Designing an antibody Fv against small ubiquitin-related modifier

The target, small ubiquitin-related modifier: MSEEKPKEGVKTENDHINLKVAGQDGSVVQFKIKRHTPLSKLMKAYCERQGLSIRQIRFRFDGQPINETDTPSQLEMEDEDTIDVFQQSVVRGNFYFEASPSSVFP

The starting heavy chain (HC) and light chain (LC), each numbered sequentially: VH: EVQLVQSGAEVKKPGSSVKVSCKASGYTFTSYDMHWVRQAPGQGLEWIGEIITYLDTANYNQKFKDRATLTVDKSTSTAYMELSSLRSEDTAVYYCARSDDLELLDDEFDIWGQGTLVTVSS VL: DIQMTQSPSSVSASVGDRVTITCKASQGISNYLAWYQQKPGKSPKLLIYAANKLASGVPSRFSDSGSGTDFTLTISSLQPEDFATYFCQQDYGTTLTFGGGTKVEIK

Co-folded model of the target and the binder:
């Protein structure tokens, strides 16, 4: 019997997902994460790699803020989905975000 | 020196609860998640669950979900595992073990506590 | 849950022998596999993670090969201090699971 036979009755979704985190500077950082892992871990890892304070930035998916305990599964994220990062200060004195998701349309 | 030091052995009656402590030292407590694993006599290792220390939120092996409670005290760098409704098959050595929180995919356990024997005698 | 089937359950070997231990997952787990060594009365010690990375301080005679579902731990030249029980562990699924263990006995 070939090892490559279909996995009958064990057709499981991949527990892992690749996510892109898009910064205001046009940078993209990619993370691989389990679908049940809180996205705050990803956000913390992003801040560590970028030398940023999580208090000074916000994370959005599909225009909605990501809550600390949200998981990719709960937000129904798909592979290669993008999380957008905004500076916290961009909403205080302006009517526009510096890296608004609406501006990603070329 | 990085260490996880657990509370001492316990002897319990069926139906009671046990709470095992795991005190961390030598590292930043909230930079690592804490896992709990048990080993019954003559059996292998069984994962009970994890607690994400900085979030104070736990994920459980479904087998233990309604009897196990994982908590932390960040001020003392101590993790706790409580198991209720004890029965004889809960007799095991209970280990705490840490994994790197910034490693999103690799929950390998590089440091383990010494283990706590919990004996449930009927 | 992902079941981890480890074989053999025990092996008896001489100092200097090559020892292999296999671990099979019930589904693909990519390279999310770790190996632990446990001596009697002691807690487990991490040997290998991510299916091929040696933990700090682990001798180079320990290695892993494989990916997906089939993994092999190899001790290239068995030493007296390698008498122990070895466990594999997957970190792919929601519930972390371990193999049943392989006891390595020195003749």
């Amino acid at each position: 019997m070939s090892e490559e036979k279909p996995k009958e009755g064990v057709k499981t979704e991949n527990d892992h997902i690749n996510l892109k985190v898009a910064g205001q500077d046009g940078s993209v950082v990619q993370f691989k994460i389990k679908r049940h892992t809180p996205l705050s871990k990803l956000m913390k890892a992003y801040c560590e790699r970028q030398g940023l304070s999580i208090r000074q930035i916000r994370f959005r998916f599909d225009g909605q803020p990501i809550n600390e305990t949200d998981t990719p599964s709960q937000l129904e994220m798909e592979d290669e989905d993008t999380i957008d990062v905004f500076q916290q200060s961009v909403v205080r004195g302006n009517f526009y975000f510096e890296a608004s998701p609406s501006s990603v349309f070329p | 020196e990085v260490q996880l030091v657990q509370s001492g052995a316990e002897v319990k009656k069926p139906g009671s609860s046990v709470k095992v402590s795991c005190k961390a030292s030598g590292y930043t407590f909230t930079s690592y998640d804490m896992h709990w694993v048990r080993q019954a006599p003559g059996q292998g290792l069984e994962w009970i669950g994890e607690i994400i220390t900085y979030l104070d939120t736990a994920n459980y092996n479904q087998k233990f979900k309604d009897r196990a409670t994982l908590t932390v005290d960040k001020s003392t760098s101590t993790a706790y595992m409580e198991l209720s409704s004890l029965r004889s098959e809960d007799t095991a050595v209970y280990y705490c073990a840490r994994s790197d929180d910034l490693e999103l995919l690799d929950d390998e356990f590089d440091i383990w506590g010494q283990g706590t024997l919990v004996t449930v005698s009927s | 849950d992902i079941q981890m089937t480890q074989s053999p359950s025990s092996v008896s070997a001489s100092v200097g022998d090559r020892v292999t231990i296999t671990c099979k997952a019930s589904q693909g787990i990519s390279n999310y596999l770790a190996w632990y060594q446990q001596k009697p009365g002691k807690s487990p010690k991490l040997l290998i993670y991510a299916a091929n990375k040696l933990a700090s301080g682990v001798p180079s005679r320990f290695s892993d090969s494989g990916s997906g579902t089939d993994f092999t731990l190899t001790i290239s030249s068995l030493q007296p201090e390698d008498f122990a029980t070895y466990f594999c562990q997957q970190d792919y699924g929601t519930t972390l699971t371990f193999g049943g263990g392989t006891k390595v006995e020195i003749k």

All structures and shifts in binding described here are computed predictions, unconfirmed by measurement.

How does HC T57A compare with the starting design? HC Thr57, in CDR-H2, grazes target Thr69.

Result: It probably performs about the same. Alanine makes no lasting contact, suggesting that the threonine adds little. The start remains the working design, which only a predicted improvement replaces.

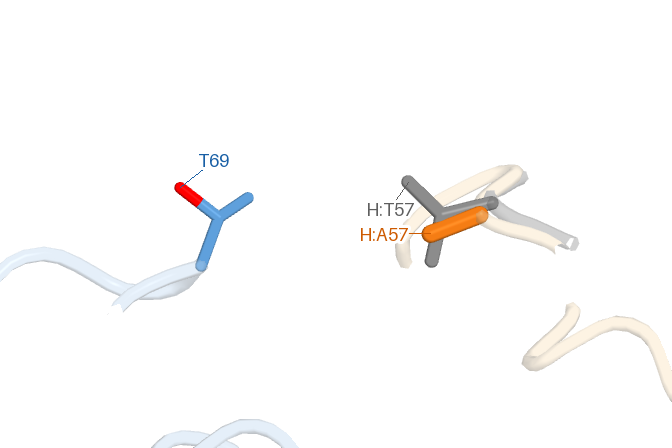
HC T57A beside target Thr69, with the old side chain gray, the new one orange and the target blue. Here and below, any dashes link polar atoms that lie close in one sampled model; the text follows the consensus of the predictions, so the two can differ.

Does LC G93Y weaken or strengthen binding? LC Gly93, in CDR-L3, makes a backbone hydrogen bond to target Lys34.

Result: It weakens predicted binding. No reliable pose emerges, but this spot may need glycine's small size or flexibility.

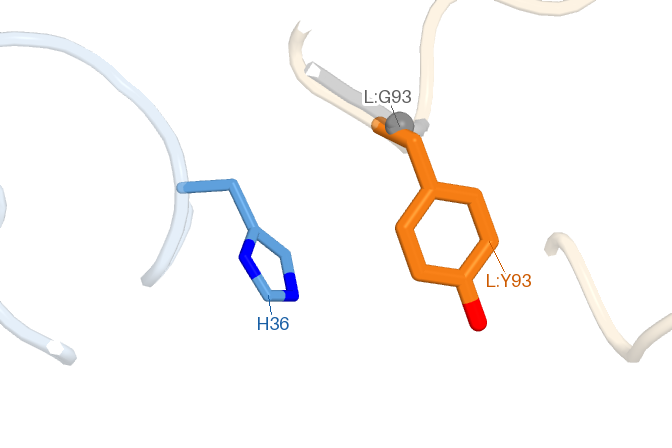
LC G93Y near target His36, with the old binder overlaid on the new pose.

Is HC L104Y an upgrade? HC Leu104, in CDR-H3, rests against target Phe31, Lys41 and Leu42.

Result: No, a large predicted downgrade. The new contacts are uncertain; a bulky ring with a polar tip may fit this largely hydrophobic patch poorly.

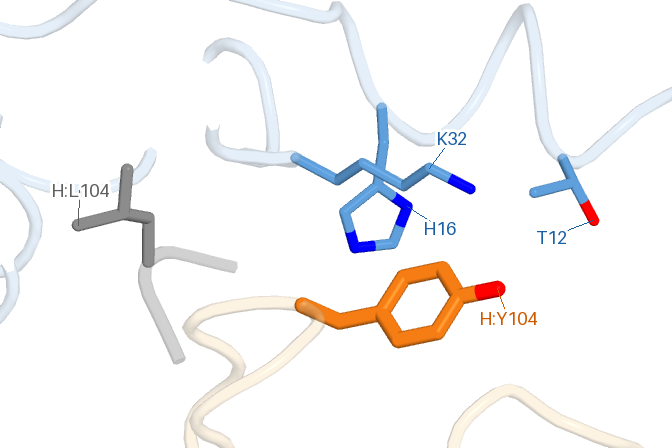
HC L104Y with target Thr12, His16 and Lys32, the old binder superimposed on the new pose.

How does HC T30D + LC Y92H + LC T94V fare? HC Thr30, in CDR-H1, makes a backbone hydrogen bond to target Lys44. In CDR-L3, Tyr92 hydrogen-bonds to target Asn14 and His16, and Thr94 touches target His36.

Result: It probably underperforms the working design. Without a dependable pose, no single change can be blamed.

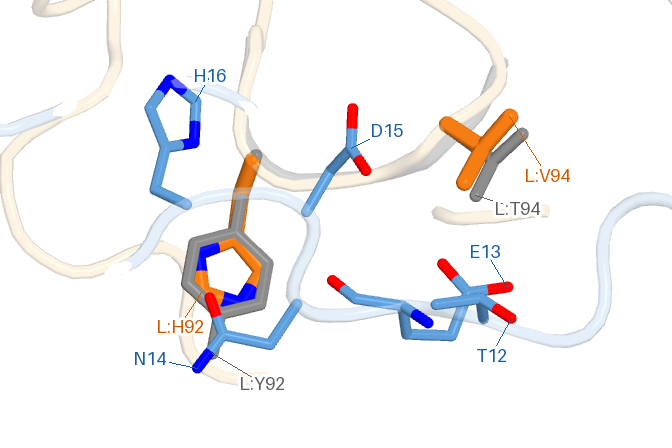
LC Y92H + LC T94V with target Thr12 through His16, the old binder overlaid on the new pose.

Does LC D91E + LC Y92N + LC G93E loosen or tighten binding? LC Asp91 forms a salt bridge with target Lys34, which LC Gly93 also holds, while LC Tyr92 lies against target His16.

Result: It is predicted to loosen it. The geometry is unclear, though replacing three neighbours could disturb the loop's backbone hydrogen bonds.

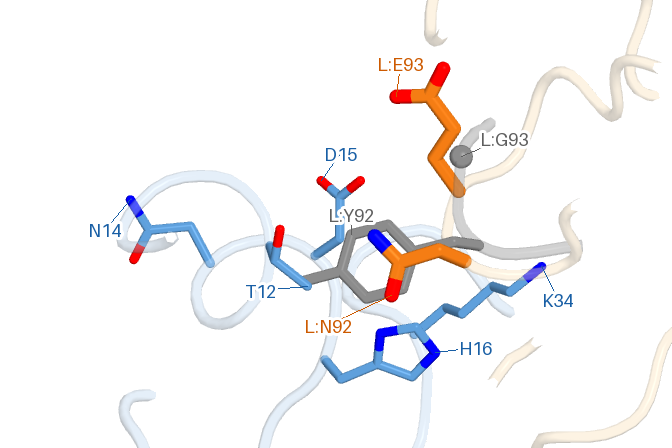
LC Y92N + LC G93E near target Asn14, His16 and Lys34.

Is HC Y54F + HC E103G + HC L105I an improvement? In CDR-H2, Tyr54 hydrogen-bonds to target Ser40 and Lys41. In CDR-H3, Glu103 has no stable partner, and Leu105 meets target His16, Lys32 and Ile33.

Result: No, a predicted downgrade, with no trustworthy pose. Glycine may slacken the loop, or isoleucine's branching may fit poorly.

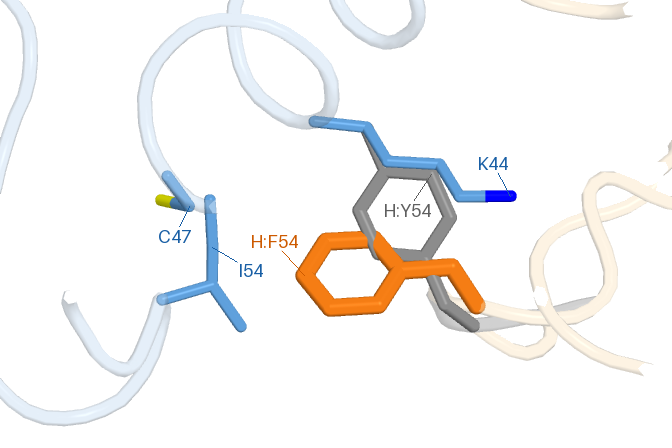
HC Y54F with target Lys44, Cys47 and Ile54, the old binder superimposed on the new pose.

How does HC D33S + LC Y32N + LC Y92I compare? HC Asp33, in CDR-H1, forms a salt bridge with target Lys41. LC Tyr32, in CDR-L1, and LC Tyr92 both contact target His16.

Result: It likely falls short of the working design. Its pose is uncertain, but losing a charge pair and two rings could be responsible.

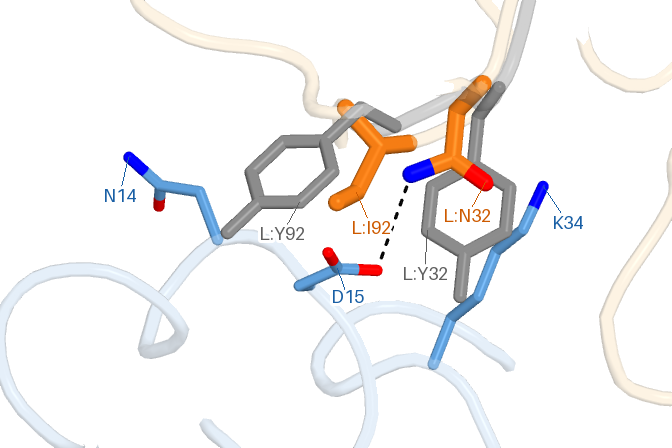
LC Y32N + LC Y92I with target Asn14, Asp15 and Lys34, the old binder overlaid on the new pose.

Does HC L55Y + LC D91Y + LC L96W weaken or strengthen the association? HC Leu55, in CDR-H2, touches target Pro38, Ser40 and Glu68. LC Asp91 pairs with target Lys34, which LC Leu96 only brushes.

Result: It is expected to weaken it. No clear arrangement emerges; three larger rings together might crowd the interface.

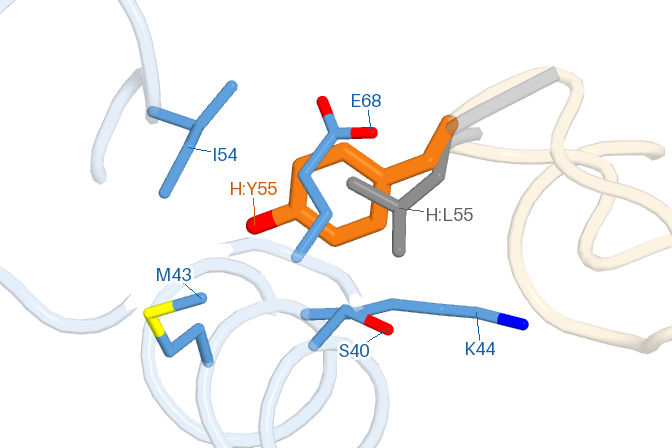
HC L55Y with target Ser40, Lys44, Ile54 and Glu68, the old binder superimposed on the new pose.

Is HC Y54F + HC D100Y + LC D91Y an upgrade? HC Tyr54 hydrogen-bonds to target Ser40 and Lys41, HC Asp100 in CDR-H3 has no regular contact, and LC Asp91 pairs with target Lys34.

Result: Yes, a predicted upgrade, and the new working design. HC Phe54 lies against target Ser40, Lys41 and Lys44, while HC Tyr100 stays unengaged. LC Tyr91 loses the salt bridge but keeps a backbone hydrogen bond to target Lys34. HC Leu105 now reaches that lysine, and HC Leu102 leaves target Ala45. Two of these changes appeared in losing variants, so context seems to matter, and none earns sole credit.

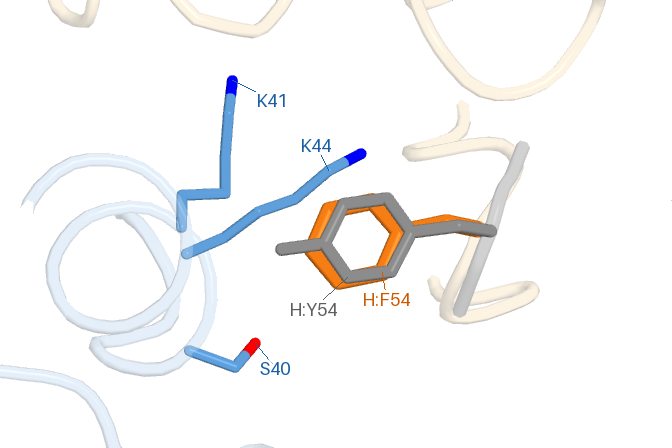
HC Y54F with target Ser40, Lys41 and Lys44.

How does HC N59Y measure up? HC Asn59, in CDR-H2, sits against target His36.

Result: It probably falls far below the working design. The tyrosine meets target Pro38 instead, the binder shifts, and LC Thr94 loses a backbone hydrogen bond to target Asp15. The ring may be too large here.

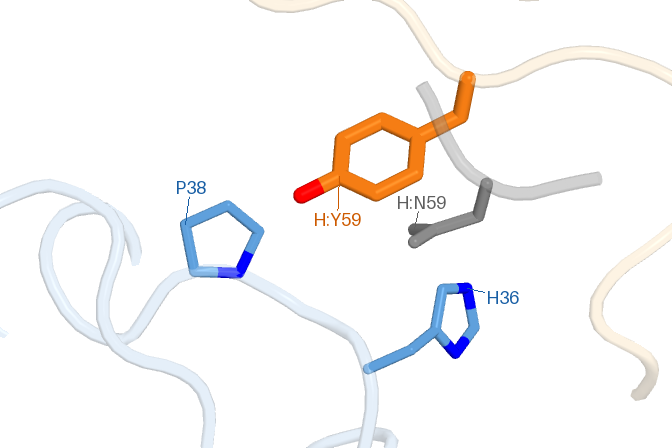
HC N59Y with target His36 and Pro38.

Does HC F54T + HC N59Y + LC Y92W strengthen or weaken binding? HC Phe54 touches target Ser40, Lys41 and Lys44, HC Asn59 meets target His36, and LC Tyr92 holds target Asn14 and His16.

Result: It greatly weakens predicted binding and leaves the pose unresolved. HC N59Y, harmful alone, plausibly contributes.

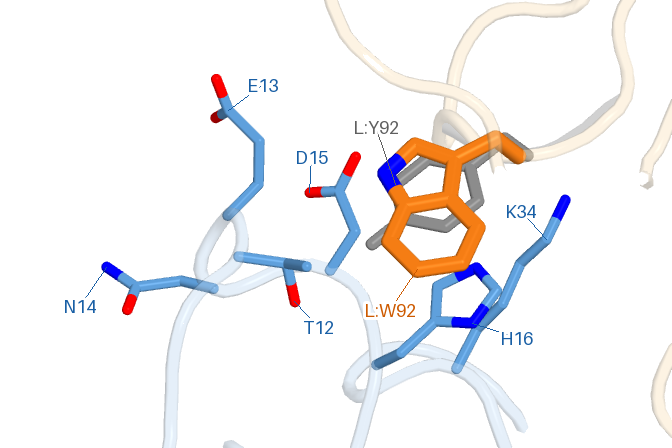
LC Y92W with target Thr12 through His16 and Lys34.

Is HC D101S a step up? HC Asp101, in CDR-H3, forms salt bridges with target Lys41 and Lys44.

Result: Yes, a predicted upgrade, and it is carried forward. Serine merely skims target Lys41, so the contacts do not explain the gain. Perhaps stripping water from aspartate costs more than its salt bridges repay.

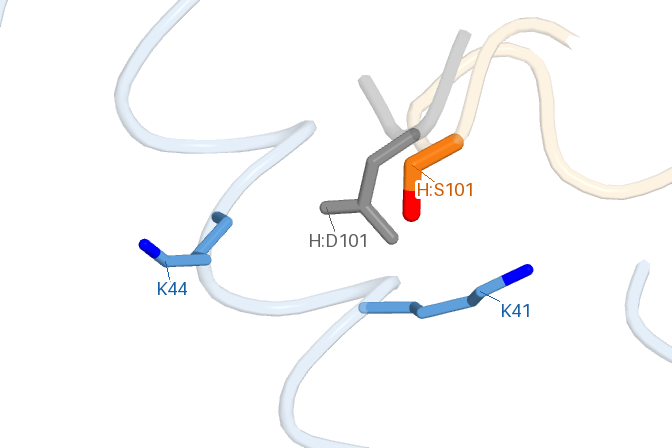
HC D101S with target Lys41 and Lys44.

How does HC L55F + HC T57I + HC E108Y fare? HC Leu55 contacts target Pro38 and Glu68, HC Thr57 grazes target Thr69, and HC Glu108 in CDR-H3 has no lasting contact.

Result: It probably outperforms the working design and so replaces it. HC Phe55 spans target Ser40, Lys44, Ile54 and Glu68, HC Ile57 meets target Glu68 and Thr69, and HC Tyr108 remains unengaged. HC Thr30 regains its bond to target Lys44 and HC Asn59 reaches target Pro38, though HC Phe54 leaves target Ser40 and Lys41. Broader nonpolar packing may explain the gain, but no change is isolated.

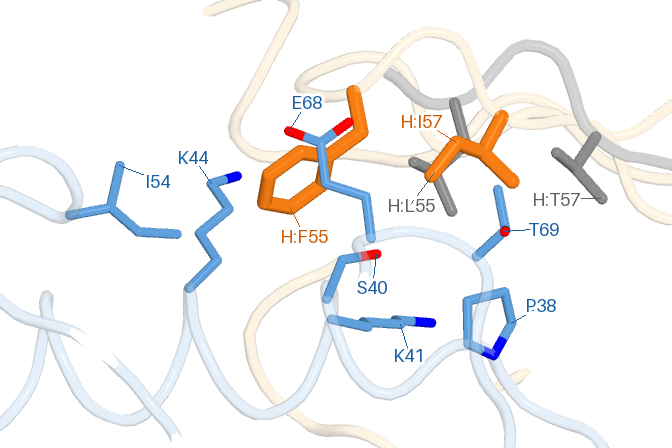
HC L55F + HC T57I with target Ser40, Lys44, Ile54, Glu68 and Thr69.

Does LC Y92P tighten or loosen binding? LC Tyr92 now hydrogen-bonds along target Glu13 through His16 and leans on that histidine.

Result: It loosens modelled binding. Proline only brushes target Asp15, His16 and Lys34, and HC Thr30, Phe55 and Asn59 also lose contacts. Lacking a hydroxyl and a backbone NH, proline presumably cannot sustain the network.

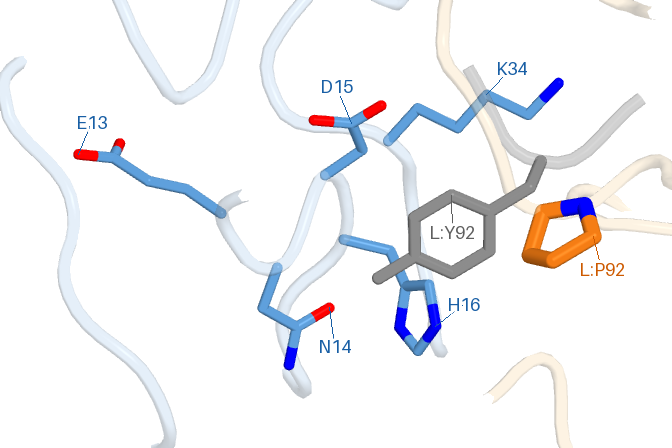
LC Y92P with target Glu13 through His16 and Lys34.

Is HC Y100N + HC S101D + HC L105W an upgrade? HC Tyr100 has no stable partner, HC Ser101 skims target Lys41 and Lys44, and HC Leu105 nestles against target His16 and Lys32 through Lys34.

Result: No, a large predicted downgrade, without a reliable pose. It undoes the helpful serine, and tryptophan may be too bulky.

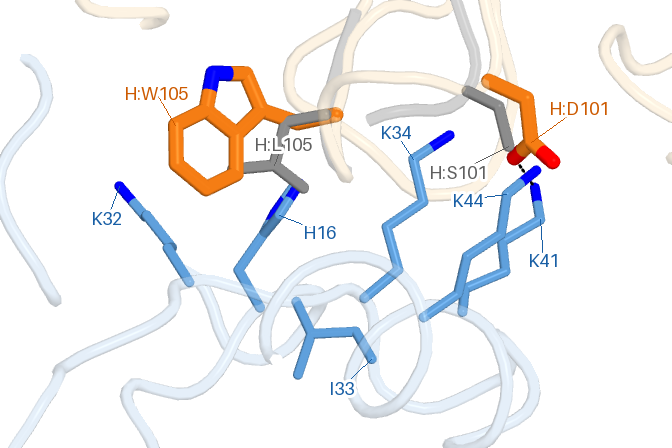
HC S101D + HC L105W with target His16, Lys32 through Lys34, Lys41 and Lys44.

How does HC L105S compare? HC Leu105 covers the target's strand residues His16, Lys32, Ile33 and Lys34.

Result: It probably trails the working design by a wide margin. Serine hydrogen-bonds to the backbone of target Lys32, which apparently cannot replace leucine's nonpolar packing.

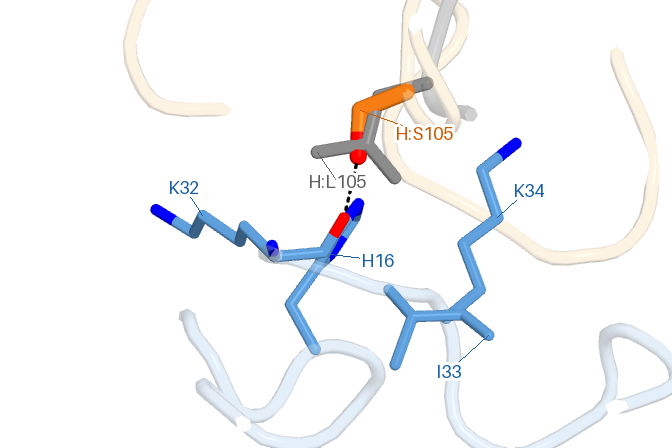
HC L105S with target His16 and Lys32 through Lys34.

Does HC S31T + HC F54L + HC F55L weaken or strengthen binding? HC Ser31, in CDR-H1, grazes target Lys44. Both phenylalanines rest on that lysine, and HC Phe55 also reaches target Ser40, Ile54 and Glu68.

Result: It is predicted to weaken it. HC Thr31 makes no lasting contact, HC Leu54 keeps target Lys44, and HC Leu55 retains only target Ser40. Reduced aromatic coverage is a plausible cause.

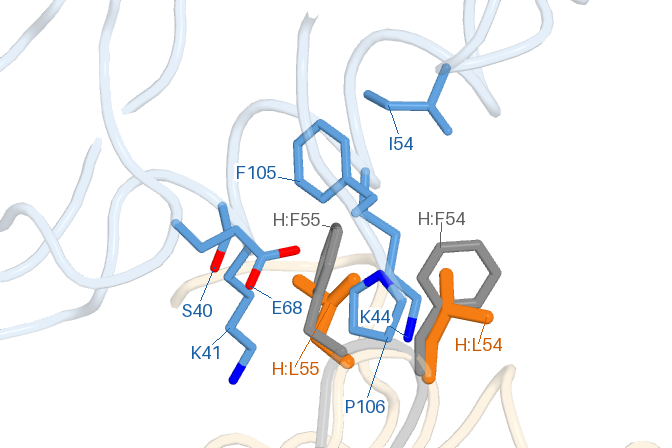
HC F54L + HC F55L with target Ser40, Lys44, Ile54 and Glu68.

Is LC T94A an upgrade? LC Thr94 lies against target His36.

Result: No, more of a predicted sidegrade, so threonine stays. Alanine touches the same histidine, suggesting that the hydroxyl is dispensable.

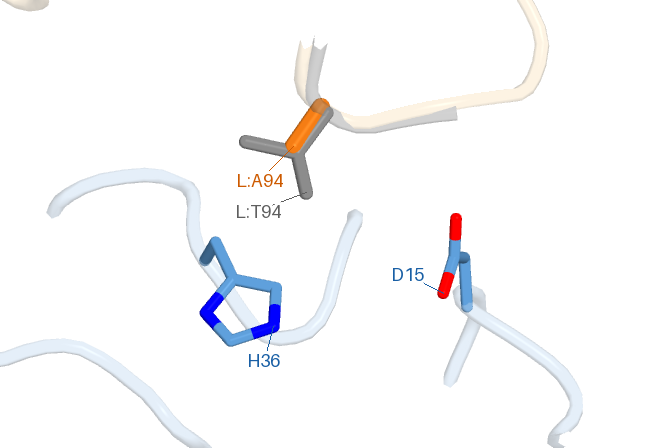
LC T94A with target Asp15 and His36.

The best design, predicted to be far better than the start, carries HC Y54F + HC L55F + HC T57I + HC D100Y + HC D101S + HC E108Y + LC D91Y: VH: EVQLVQSGAEVKKPGSSVKVSCKASGYTFTSYDMHWVRQAPGQGLEWIGEIITFFDIANYNQKFKDRATLTVDKSTSTAYMELSSLRSEDTAVYYCARSYSLELLDDYFDIWGQGTLVTVSS VL: DIQMTQSPSSVSASVGDRVTITCKASQGISNYLAWYQQKPGKSPKLLIYAANKLASGVPSRFSDSGSGTDFTLTISSLQPEDFATYFCQQYYGTTLTFGGGTKVEIK

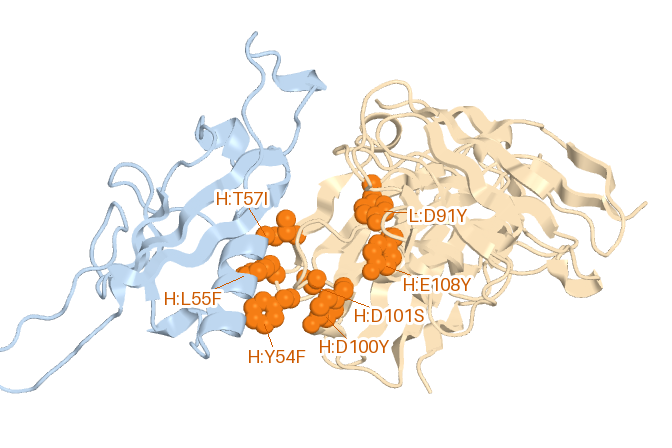
The final complex, with the target pale blue, the binder pale orange and the changed side chains as orange spheres.

What does this target want from a binder? The predictions favor leucines at HC 104 and 105, covering the target's strand around Phe31 through Lys34. They favor tyrosine at LC 92 for hydrogen bonds along target Glu13 through His16, and glycine at LC 93 beside target Lys34. Phenylalanines at HC 54 and 55 with isoleucine at HC 57 appear to suit the surface around target Lys44 and Glu68, although that evidence comes from combined changes.

HC Asp33 and Asp107 retain salt bridges to target lysines, yet not every such pair seems useful: serine is preferred to aspartate at HC 101. The clearest changes to avoid, by these predictions, are tyrosine at HC 59, HC 104 or LC 93, serine at HC 105, and proline at LC 92.